Mutating a minibinder against a cold shock domain protein

The target is a cold shock domain-containing protein from a Thermomicrobiales bacterium.

Target sequence: MQRAVAAAPRVDSSTLPVGTGIVDRFDEVKGFGFIRQSAGGSDVFFHQSSVRGVRPRVGDEVEFRLGQGEKGPRGEEVRVLLNNEDYY

Starting minibinder, 91 residues: SERLRELAERDFEGMSEEEVEAAIEELPEEYRGDEPELYQIVMNSGTAEEIEQAKALMDEADADALKSLQRLLRLLVRMLIRLEEEAARNQ

Computed backbone of the complex, before any changes:
Amino acid sequence: MQRAVAAAPRVDSSTLPVGTGIVDRFDEVKGFGFIRQSAGGSDVFFHQSSVRGVRPRVGDEVEFRLGQGEKGPRGEEVRVLLNNEDYY
Amino acid sequence: SERLRELAERDFEGMSEEEVEAAIEELPEEYRGDEPELYQIVMNSGTAEEIEQAKALMDEADADALKSLQRLLRLLVRMLIRLEEEAARNQ
Repeated sequence: MQRAVAAAPRVDSSTLPVGTGIVDRFDEVKGFGFIRQSAGGSDVFFHQSSVRGVRPRVGDEVEFRLGQGEKGPRGEEVRVLLNNEDYY
Repeated sequence: SERLRELAERDFEGMSEEEVEAAIEELPEEYRGDEPELYQIVMNSGTAEEIEQAKALMDEADADALKSLQRLLRLLVRMLIRLEEEAARNQ
């Protein structure tokens, strides 16, 4: 009897460094954007499939995991930290 | 490099979407990709001027997606030729 029960391991992105930044560009139709990193350096590409929670807008502060793709750094698990419309 | 120079002579503004996709496949393998990846390549390798041009193309893309893709490809090809020339000149 074989049982691969609870084989839902943490994906690789959970081991990546955490970064923060401001969304500088976001193309809602094609579903990608760039984050200006708070720590400086090159802007970080992200695809909307890596977004968690609310959809980012230009100017939103985000947290992300900094991954490495074939074409350079990529943001994974991108999450808006501040909601411009909901802040009380 | 000869392939890049031949690409640079094409009429980007006259290309169909299919012709643009075919032209992307003519690039060196490390510079091929879908449209978001092409933006990523320019953002990682471009001069400040090239990066600002790419950002402006992103801002326009909703209005005319094919035209923006044509211009992005032109920008990318010009950038790659510049990088090639710089490599030849320096080392």

Every structure and outcome here is a computed prediction, not a laboratory measurement.

Step 1 mutates Asp59 to Phe in the binder's fourth helix, and is predicted to destabilize the complex greatly. Asp59 lies against the target's Arg25 and forms a salt bridge with it. Phenylalanine still touches the arginine but cannot pair with its charge, which suggests that the charge matters more here than contact alone. The starting sequence remains the working design.

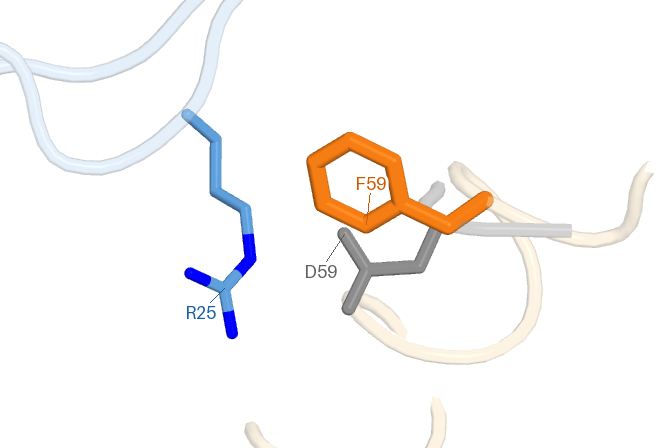
Asp59 to Phe beside target Arg25, with the old side chain gray, the new one orange and the target's residues blue. In every panel, a dashed line is a polar contact in that particular model; a bond that most other predictions lack is treated as absent in the text.

Step 2, Glu37 to Trp in the binder's third helix, comes out behind in the prediction and is dropped. Both side chains rest against target Lys71, but the surroundings change. Binder Arg32 loses its backbone hydrogen bond to that lysine, while binder Pro36 and Tyr39 lose contact with target Phe45 and Phe34, respectively. The bulky indole may fit only by unsettling its neighbors.

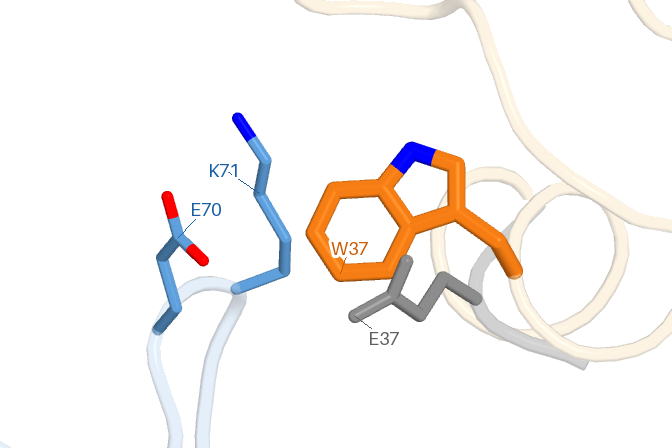
Glu37 to Trp, with target Glu70 and Lys71.

Step 3 combines Glu29 to Leu in a binder loop with Glu37 to Asp and Gln40 to Arg in the third helix. It falls far behind in the prediction. Leu29 makes no lasting contact, and Asp37 still meets target Lys71. Arg40 keeps the glutamine's hydrogen bond to the backbone of target Gly72, loses the one to Pro73, and brings positive charge near target Arg74. The binder shifts, and its Asn44 no longer bonds to the Lys71 backbone. Repulsion is a plausible cause, though the mutations are not tested separately.

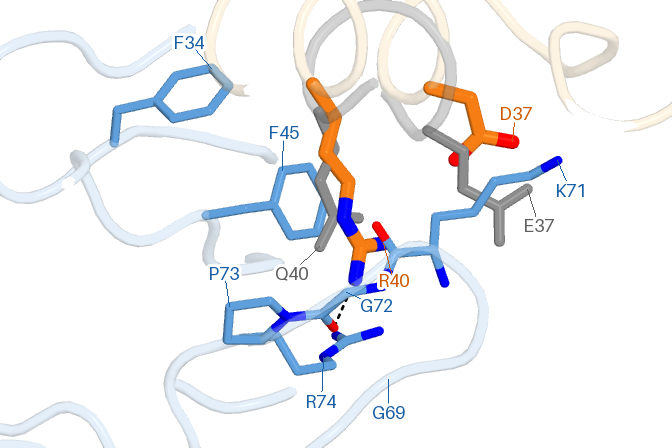
Gln40 to Arg and Glu37 to Asp, with target Phe45 and Lys71 through Arg74.

In step 4, Tyr31 to Ile, Glu37 to Arg and Met43 to Thr are predicted to destabilize the complex severely. In the working design, loop residue Tyr31 grazes target Lys71, Glu37 lies against it, and Met43 reaches from the third helix to target Phe34 and Asp43. A short, branched threonine may lack that reach, but the variant cannot be placed reliably on the target, so its contacts are unknown.

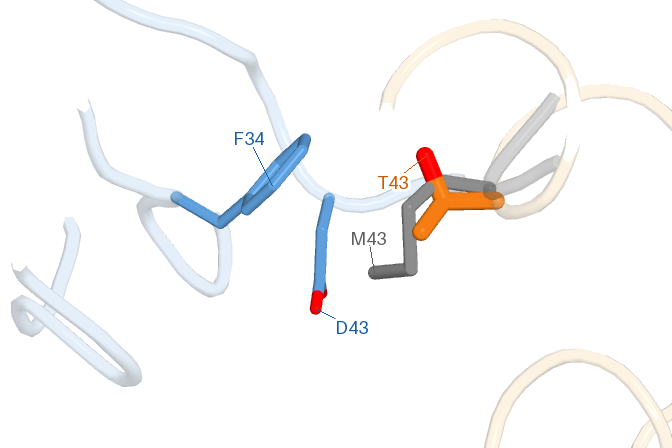
Met43 to Thr near target Phe34 and Asp43, with the variant overlaid on the earlier design's pose.

Step 5 brings Gln40 to Ile, Lys55 to His and Asp62 to Arg, and the prediction puts it far behind. Lys55, in the binder's fourth helix, forms salt bridges with target Asp24 and Asp43, which a mostly neutral histidine would struggle to keep. Arginine at 62 might seem to suit the nearby target Asp27, yet it does not rescue the set. No dependable arrangement emerges to show which mutation does the harm.

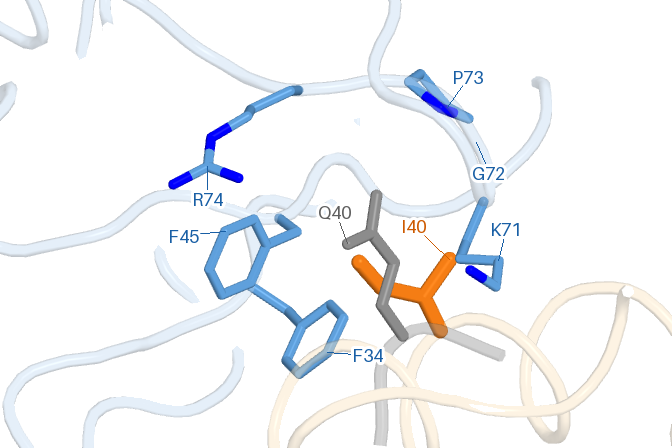
Gln40 to Ile, with target Phe34, Phe45 and Lys71 through Arg74.

Step 6, Tyr39 to Asn, Lys55 to Tyr and Asp62 to Glu, also comes out far behind in the prediction. The binder gives up both the third-helix ring that meets target Phe32 and Phe34 and the positive charge at 55, while position 62 stays acidic. Either loss could matter, and the modelled complex is too uncertain to distinguish them.

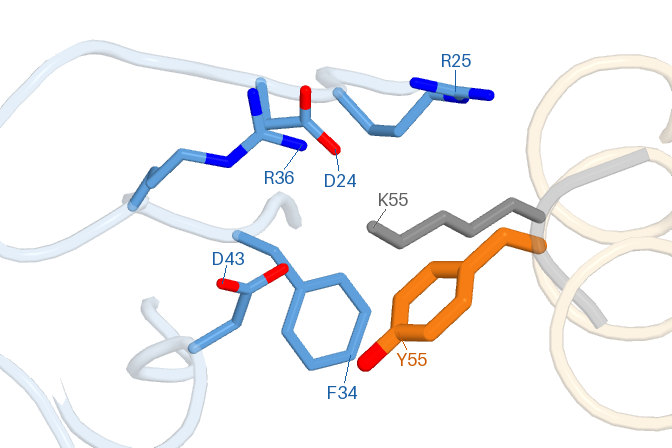
Lys55 to Tyr overlaid on the earlier pose, with target Asp24, Arg25, Phe34, Arg36 and Asp43.

Step 7 introduces Glu37 to Ile, Lys55 to Leu and Ala61 to Leu, with a large predicted destabilization. Binder Glu37 had rested on target Lys71, and Ala61 had only brushed target Asp27. Leucine at 55 offers hydrocarbon but no charge for the target's aspartates. The variant finds no trustworthy placement, so the lost salt bridges remain a suspicion.

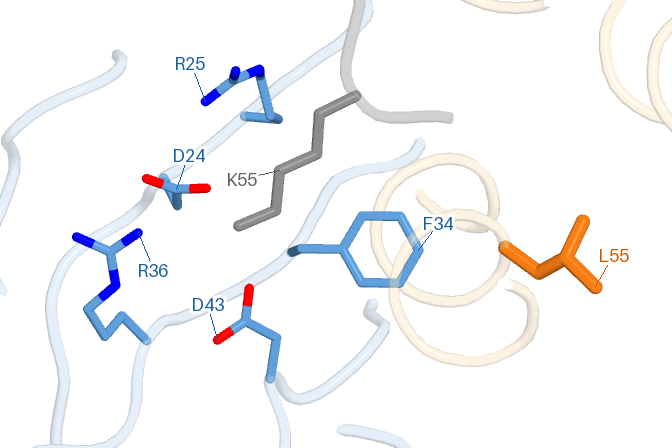
Lys55 to Leu superimposed on the earlier pose, near target Asp24, Arg25 and Asp43.

Step 8, Gln40 to Val, comes out about level in the prediction, and the working design keeps glutamine. Gln40 touches target Phe45 and Lys71 and hydrogen bonds to the backbone of Gly72 and Pro73. Valine cannot make those bonds, but sits against target Phe34, Phe45, Lys71 and Gly72. Added nonpolar contact seems to make up for the polar contacts lost.

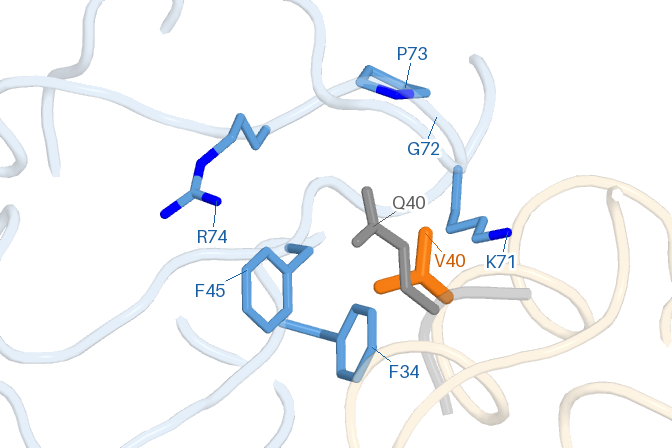
Gln40 to Val among target Phe34, Phe45, Lys71 and Gly72.

Step 9 mutates Lys55 to Asn alone and is predicted to destabilize the complex greatly. Asparagine is shorter than lysine and uncharged, so it cannot reproduce the salt bridges to target Asp24 and Asp43, and the binder's position becomes uncertain. That one substitution does so much makes the loss of Lys55 a likely contributor in steps 5 to 7.

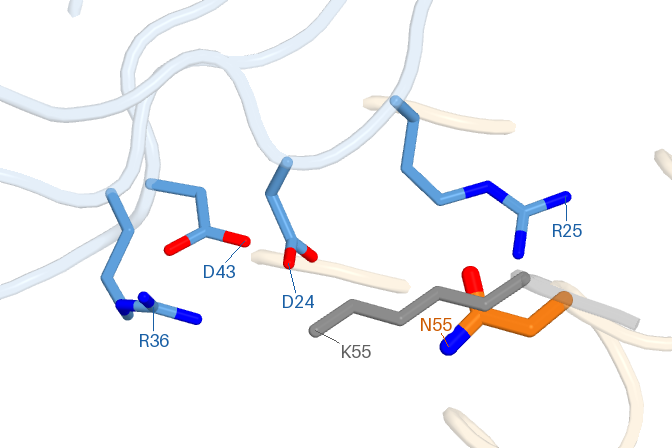
Lys55 to Asn, with target Asp24, Arg25, Arg36 and Asp43.

Step 10 mutates Gln40 to Glu and is predicted to stabilize the complex, so it becomes the working design. Glutamate keeps the contacts with target Phe45 and Lys71 and exchanges the backbone hydrogen bonds for contact and a salt bridge with target Arg74. Elsewhere, binder Asp62 is no longer close to target Asp27, while the charge of binder Lys55 comes nearer to target Arg25. The new salt bridge is the likeliest explanation, consistent with neutral valine changing little and arginine appearing in a losing variant.

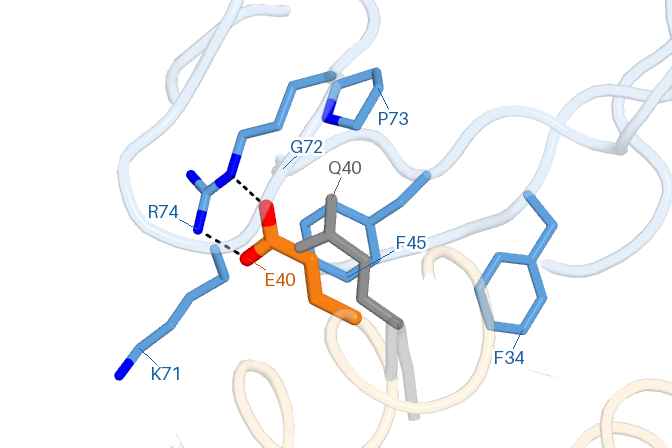
Gln40 to Glu, with target Phe45, Lys71 and Arg74.

With Glu29 to Tyr, Glu37 to Tyr and Met58 to Trp, step 11 lands far behind in the prediction. Met58, in the binder's fourth helix, touches target Arg25, Phe32 and Phe34, and tryptophan extends this to Phe26, Asp27 and Lys30. Tyr29 has no stable partner, and Tyr37 stays on target Lys71. Target Lys30 trades its salt bridge with binder Glu35 for one with Asp62, and binder Arg32 loses its backbone bond to Lys71. That loss echoes step 2, hinting that a large ring at 37 is part of the trouble.

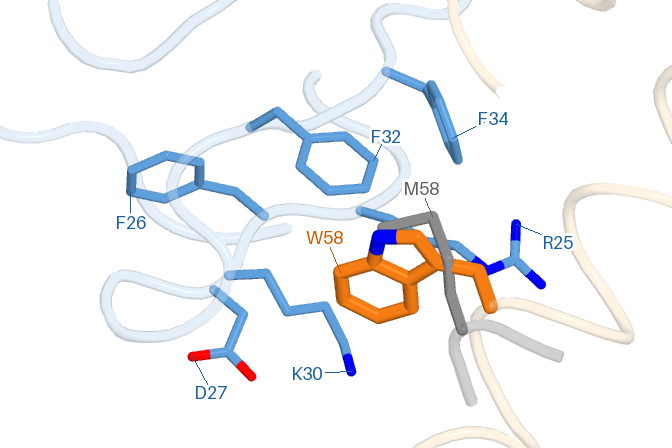
Met58 to Trp, with target Arg25, Phe26, Asp27, Lys30, Phe32 and Phe34.

Step 12 makes Tyr31 to Glu, Glu40 to Ala and Asn44 to Ile, which together are predicted to destabilize the complex sharply. Binder Tyr31 had little contact to lose. Alanine, however, cannot pair with target Arg74, and an isoleucine side chain cannot hydrogen bond to the backbone of target Lys71. Removing both polar groups from the third helix may release that stretch of the target, though there is no reliable structure to confirm it.

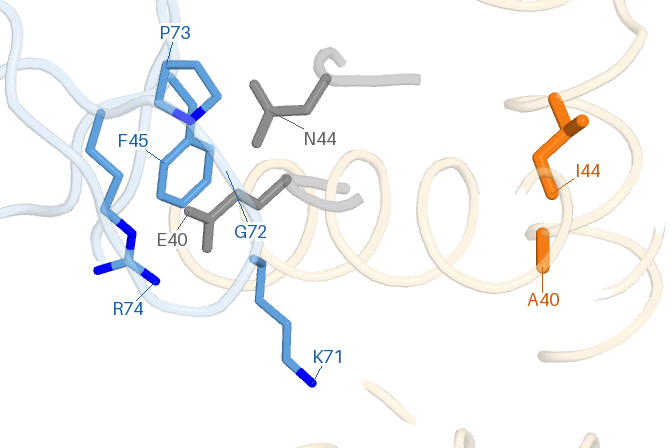
Glu40 to Ala and Asn44 to Ile overlaid on the earlier pose, with target Phe45 and Lys71 through Arg74.

Step 13 combines Tyr39 to Phe, Ser45 to Tyr and Met58 to Phe. It comes out ahead in the prediction, and all three enter the working design. Phe39 holds the same target residues, Phe32 and Phe34, without the hydroxyl. Tyr45 just reaches target Lys71 and Gly72, where serine had no regular contact. Phe58 keeps methionine's partners and adds target Phe26, Asp27 and Lys30, and binder Asn44 gains a hydrogen bond to the backbone of target Pro73. Broader aromatic packing may help, but tryptophan reached the same residues in step 11, so coverage alone does not explain the gain.

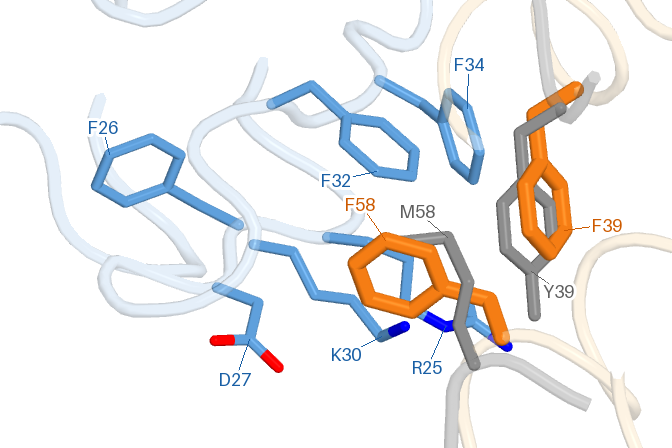
Met58 to Phe and Tyr39 to Phe, with target Arg25 through Asp27, Lys30, Phe32 and Phe34.

In step 14, Glu29 to Met, Pro36 to Ala and Glu37 to Ala are predicted to stabilize the complex and are carried forward. Met29 only skims target Lys71, as glutamate did, and Ala37 still rests against it. Ala36 keeps target Phe32 but loses Phe45. These contacts do not explain the improvement. Alanine favors helices, so one possibility is a better-formed start to the binder's third helix.

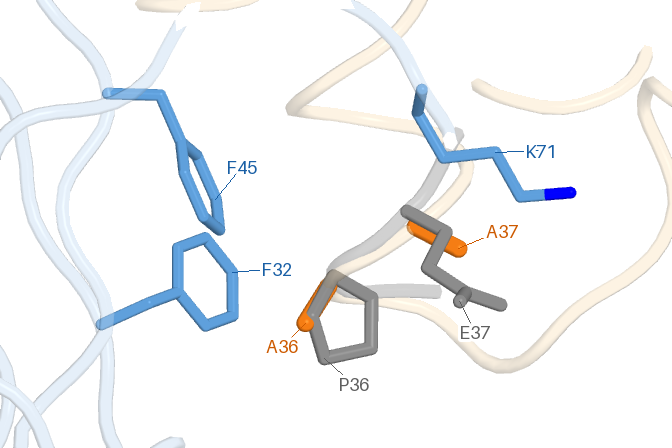
Pro36 to Ala and Glu37 to Ala, with target Phe32, Phe45 and Lys71.

Step 15, Lys55 to Thr, comes out behind in the prediction, so lysine stays. In the working design it bridges target Asp24 and Asp43 and lies along Arg25 and Phe34, whereas threonine hardly reaches Arg25. As in step 9, length and positive charge appear to be worth having, even with a target arginine close by.

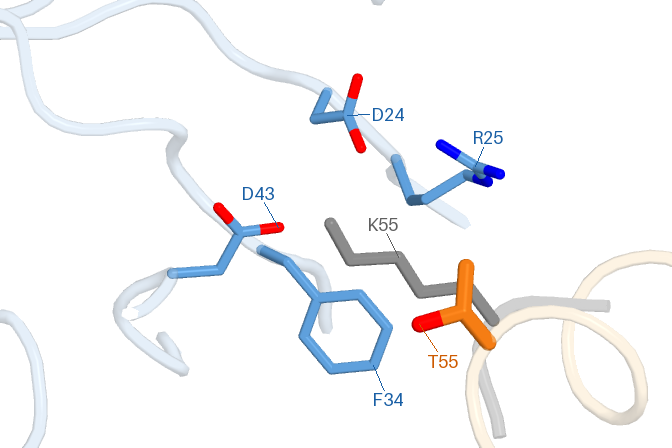
Lys55 to Thr, with target Asp24, Arg25, Phe34 and Asp43.

Step 16 applies Asn44 to Gln, Tyr45 to Leu and Asp62 to Ser, and the predicted destabilization is large. The longer Gln44 bonds to the backbone of target Gly72 in place of Lys71 and Pro73. Binder Leu45 and Glu30 now lie against Lys71, but Ala37 and Glu40 lose it, as does the backbone bond from Arg32. Ser62 removes a negative charge near target Asp27 without saving the variant. The rearrangement around the Lys71 loop probably carries the cost.

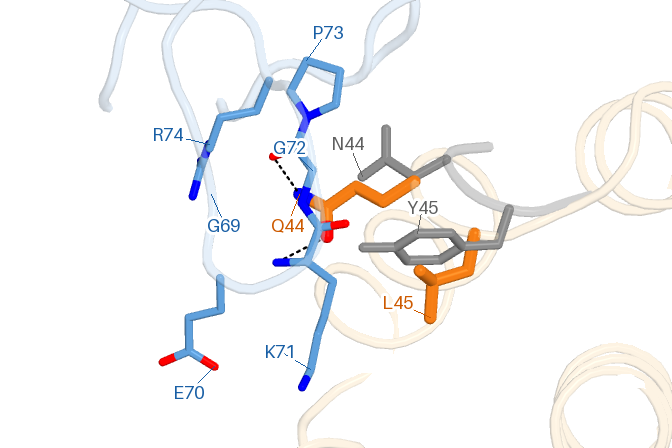
Asn44 to Gln and Tyr45 to Leu beside target Gly69 through Arg74.

Asn44 to Phe, Phe58 to Leu and Asp59 to Glu leave step 17 far behind in the prediction. Phe44 cannot supply asparagine's hydrogen bonds to the target backbone, Leu58 offers less surface than the ring it replaces, and Glu59 would present its charge to target Arg25 on a longer side chain. Any of these could contribute, since the variant has no well-defined position to inspect.

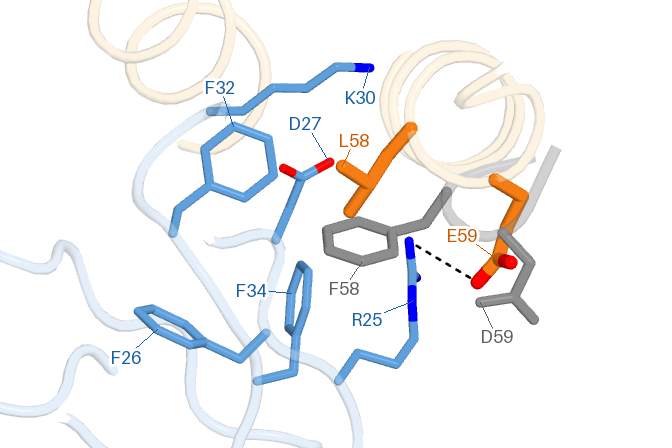
Phe58 to Leu and Asp59 to Glu, with target Arg25 through Asp27, Lys30, Phe32 and Phe34.

Step 18 joins Ala36 to Leu, Lys55 to Met and Leu69 to Phe, and is predicted to destabilize the complex strongly. Leu36 adds target Phe45 and His47 to its contact with Phe32, while position 69, in the binder's fifth helix, has no consistent contact either way. Met55 preserves lysine's packing against target Arg25 and Phe34 but not its salt bridges. Although not isolated here, the missing charge is again the natural suspect.

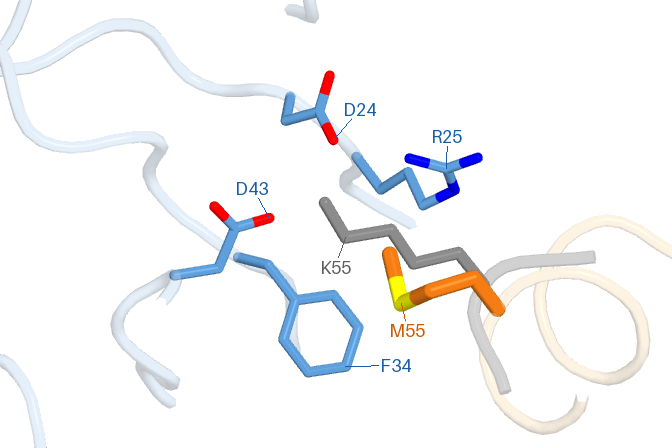
Lys55 to Met, with target Asp24, Arg25, Phe34 and Asp43.

Step 19, Asn44 to His, Phe58 to Leu and Asp62 to Asn, comes out far behind in the prediction. His44 still touches target Gly72 and Pro73 but makes none of asparagine's backbone hydrogen bonds. Leu58 retains target Arg25, Phe32 and Phe34 while giving up Phe26, Asp27 and Lys30. These losses presumably outweigh any relief from removing the binder's charge near target Asp27.

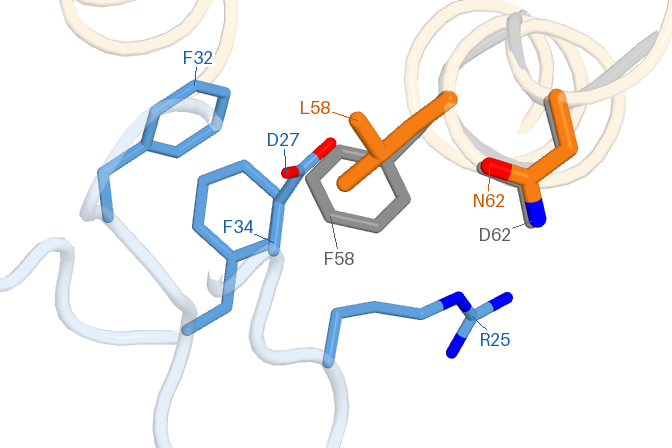
Phe58 to Leu and Asp62 to Asn, with the old binder overlaid on the new pose beside target Arg25, Asp27, Phe32 and Phe34.

The best design overall is the working design from step 14, which comes out far ahead of the start in the prediction and has a confidently modelled interface. It carries Glu29 to Met, Pro36 to Ala, Glu37 to Ala, Tyr39 to Phe, Gln40 to Glu, Ser45 to Tyr and Met58 to Phe.

Final sequence: SERLRELAERDFEGMSEEEVEAAIEELPMEYRGDEAALFEIVMNYGTAEEIEQAKALFDEADADALKSLQRLLRLLVRMLIRLEEEAARNQ

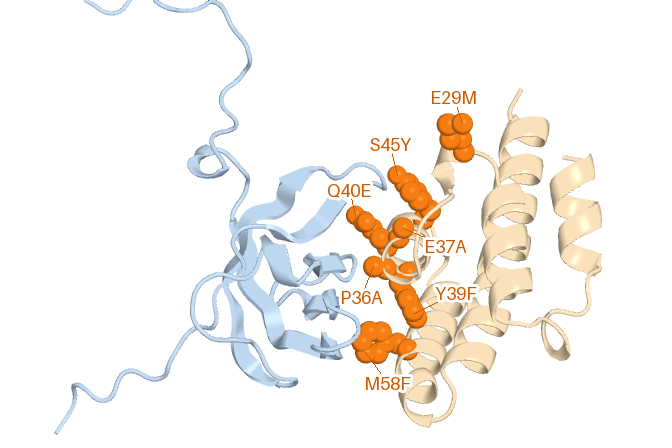
The whole final complex, with the target pale blue, the binder pale orange and the side chains that differ from the start as orange spheres.

The predictions favor a binder that covers the target's strand residues Phe32, Phe34 and Phe45 and matches the charges around them. Binder Ala36, Phe39, Met43 and Phe58 supply nonpolar cover, with Glu40 lying against Phe45. The support for phenylalanine at 39 and 58 comes only from combined mutations. The charge preferences rest on single mutations and are firmer: lysine at 55 for target Asp24 and Asp43, aspartate at 59 for target Arg25, and glutamate at 40 for target Arg74.

Along the target's Lys71 loop, the predictions favor keeping the backbone hydrogen bonds from binder positions 30 and 32, and they appear to prefer asparagine at 44 and to suit a small residue such as alanine at 37. They disfavor removing the charge at 55 or 59 and putting a large ring at 37. Less certainly, they also disfavor a positive charge at 40, replacing Asn44 and shrinking Phe58 to leucine. Added hydrophobic bulk is not expected to pay against this target when it costs one of the key salt bridges or disturbs the hold on that loop.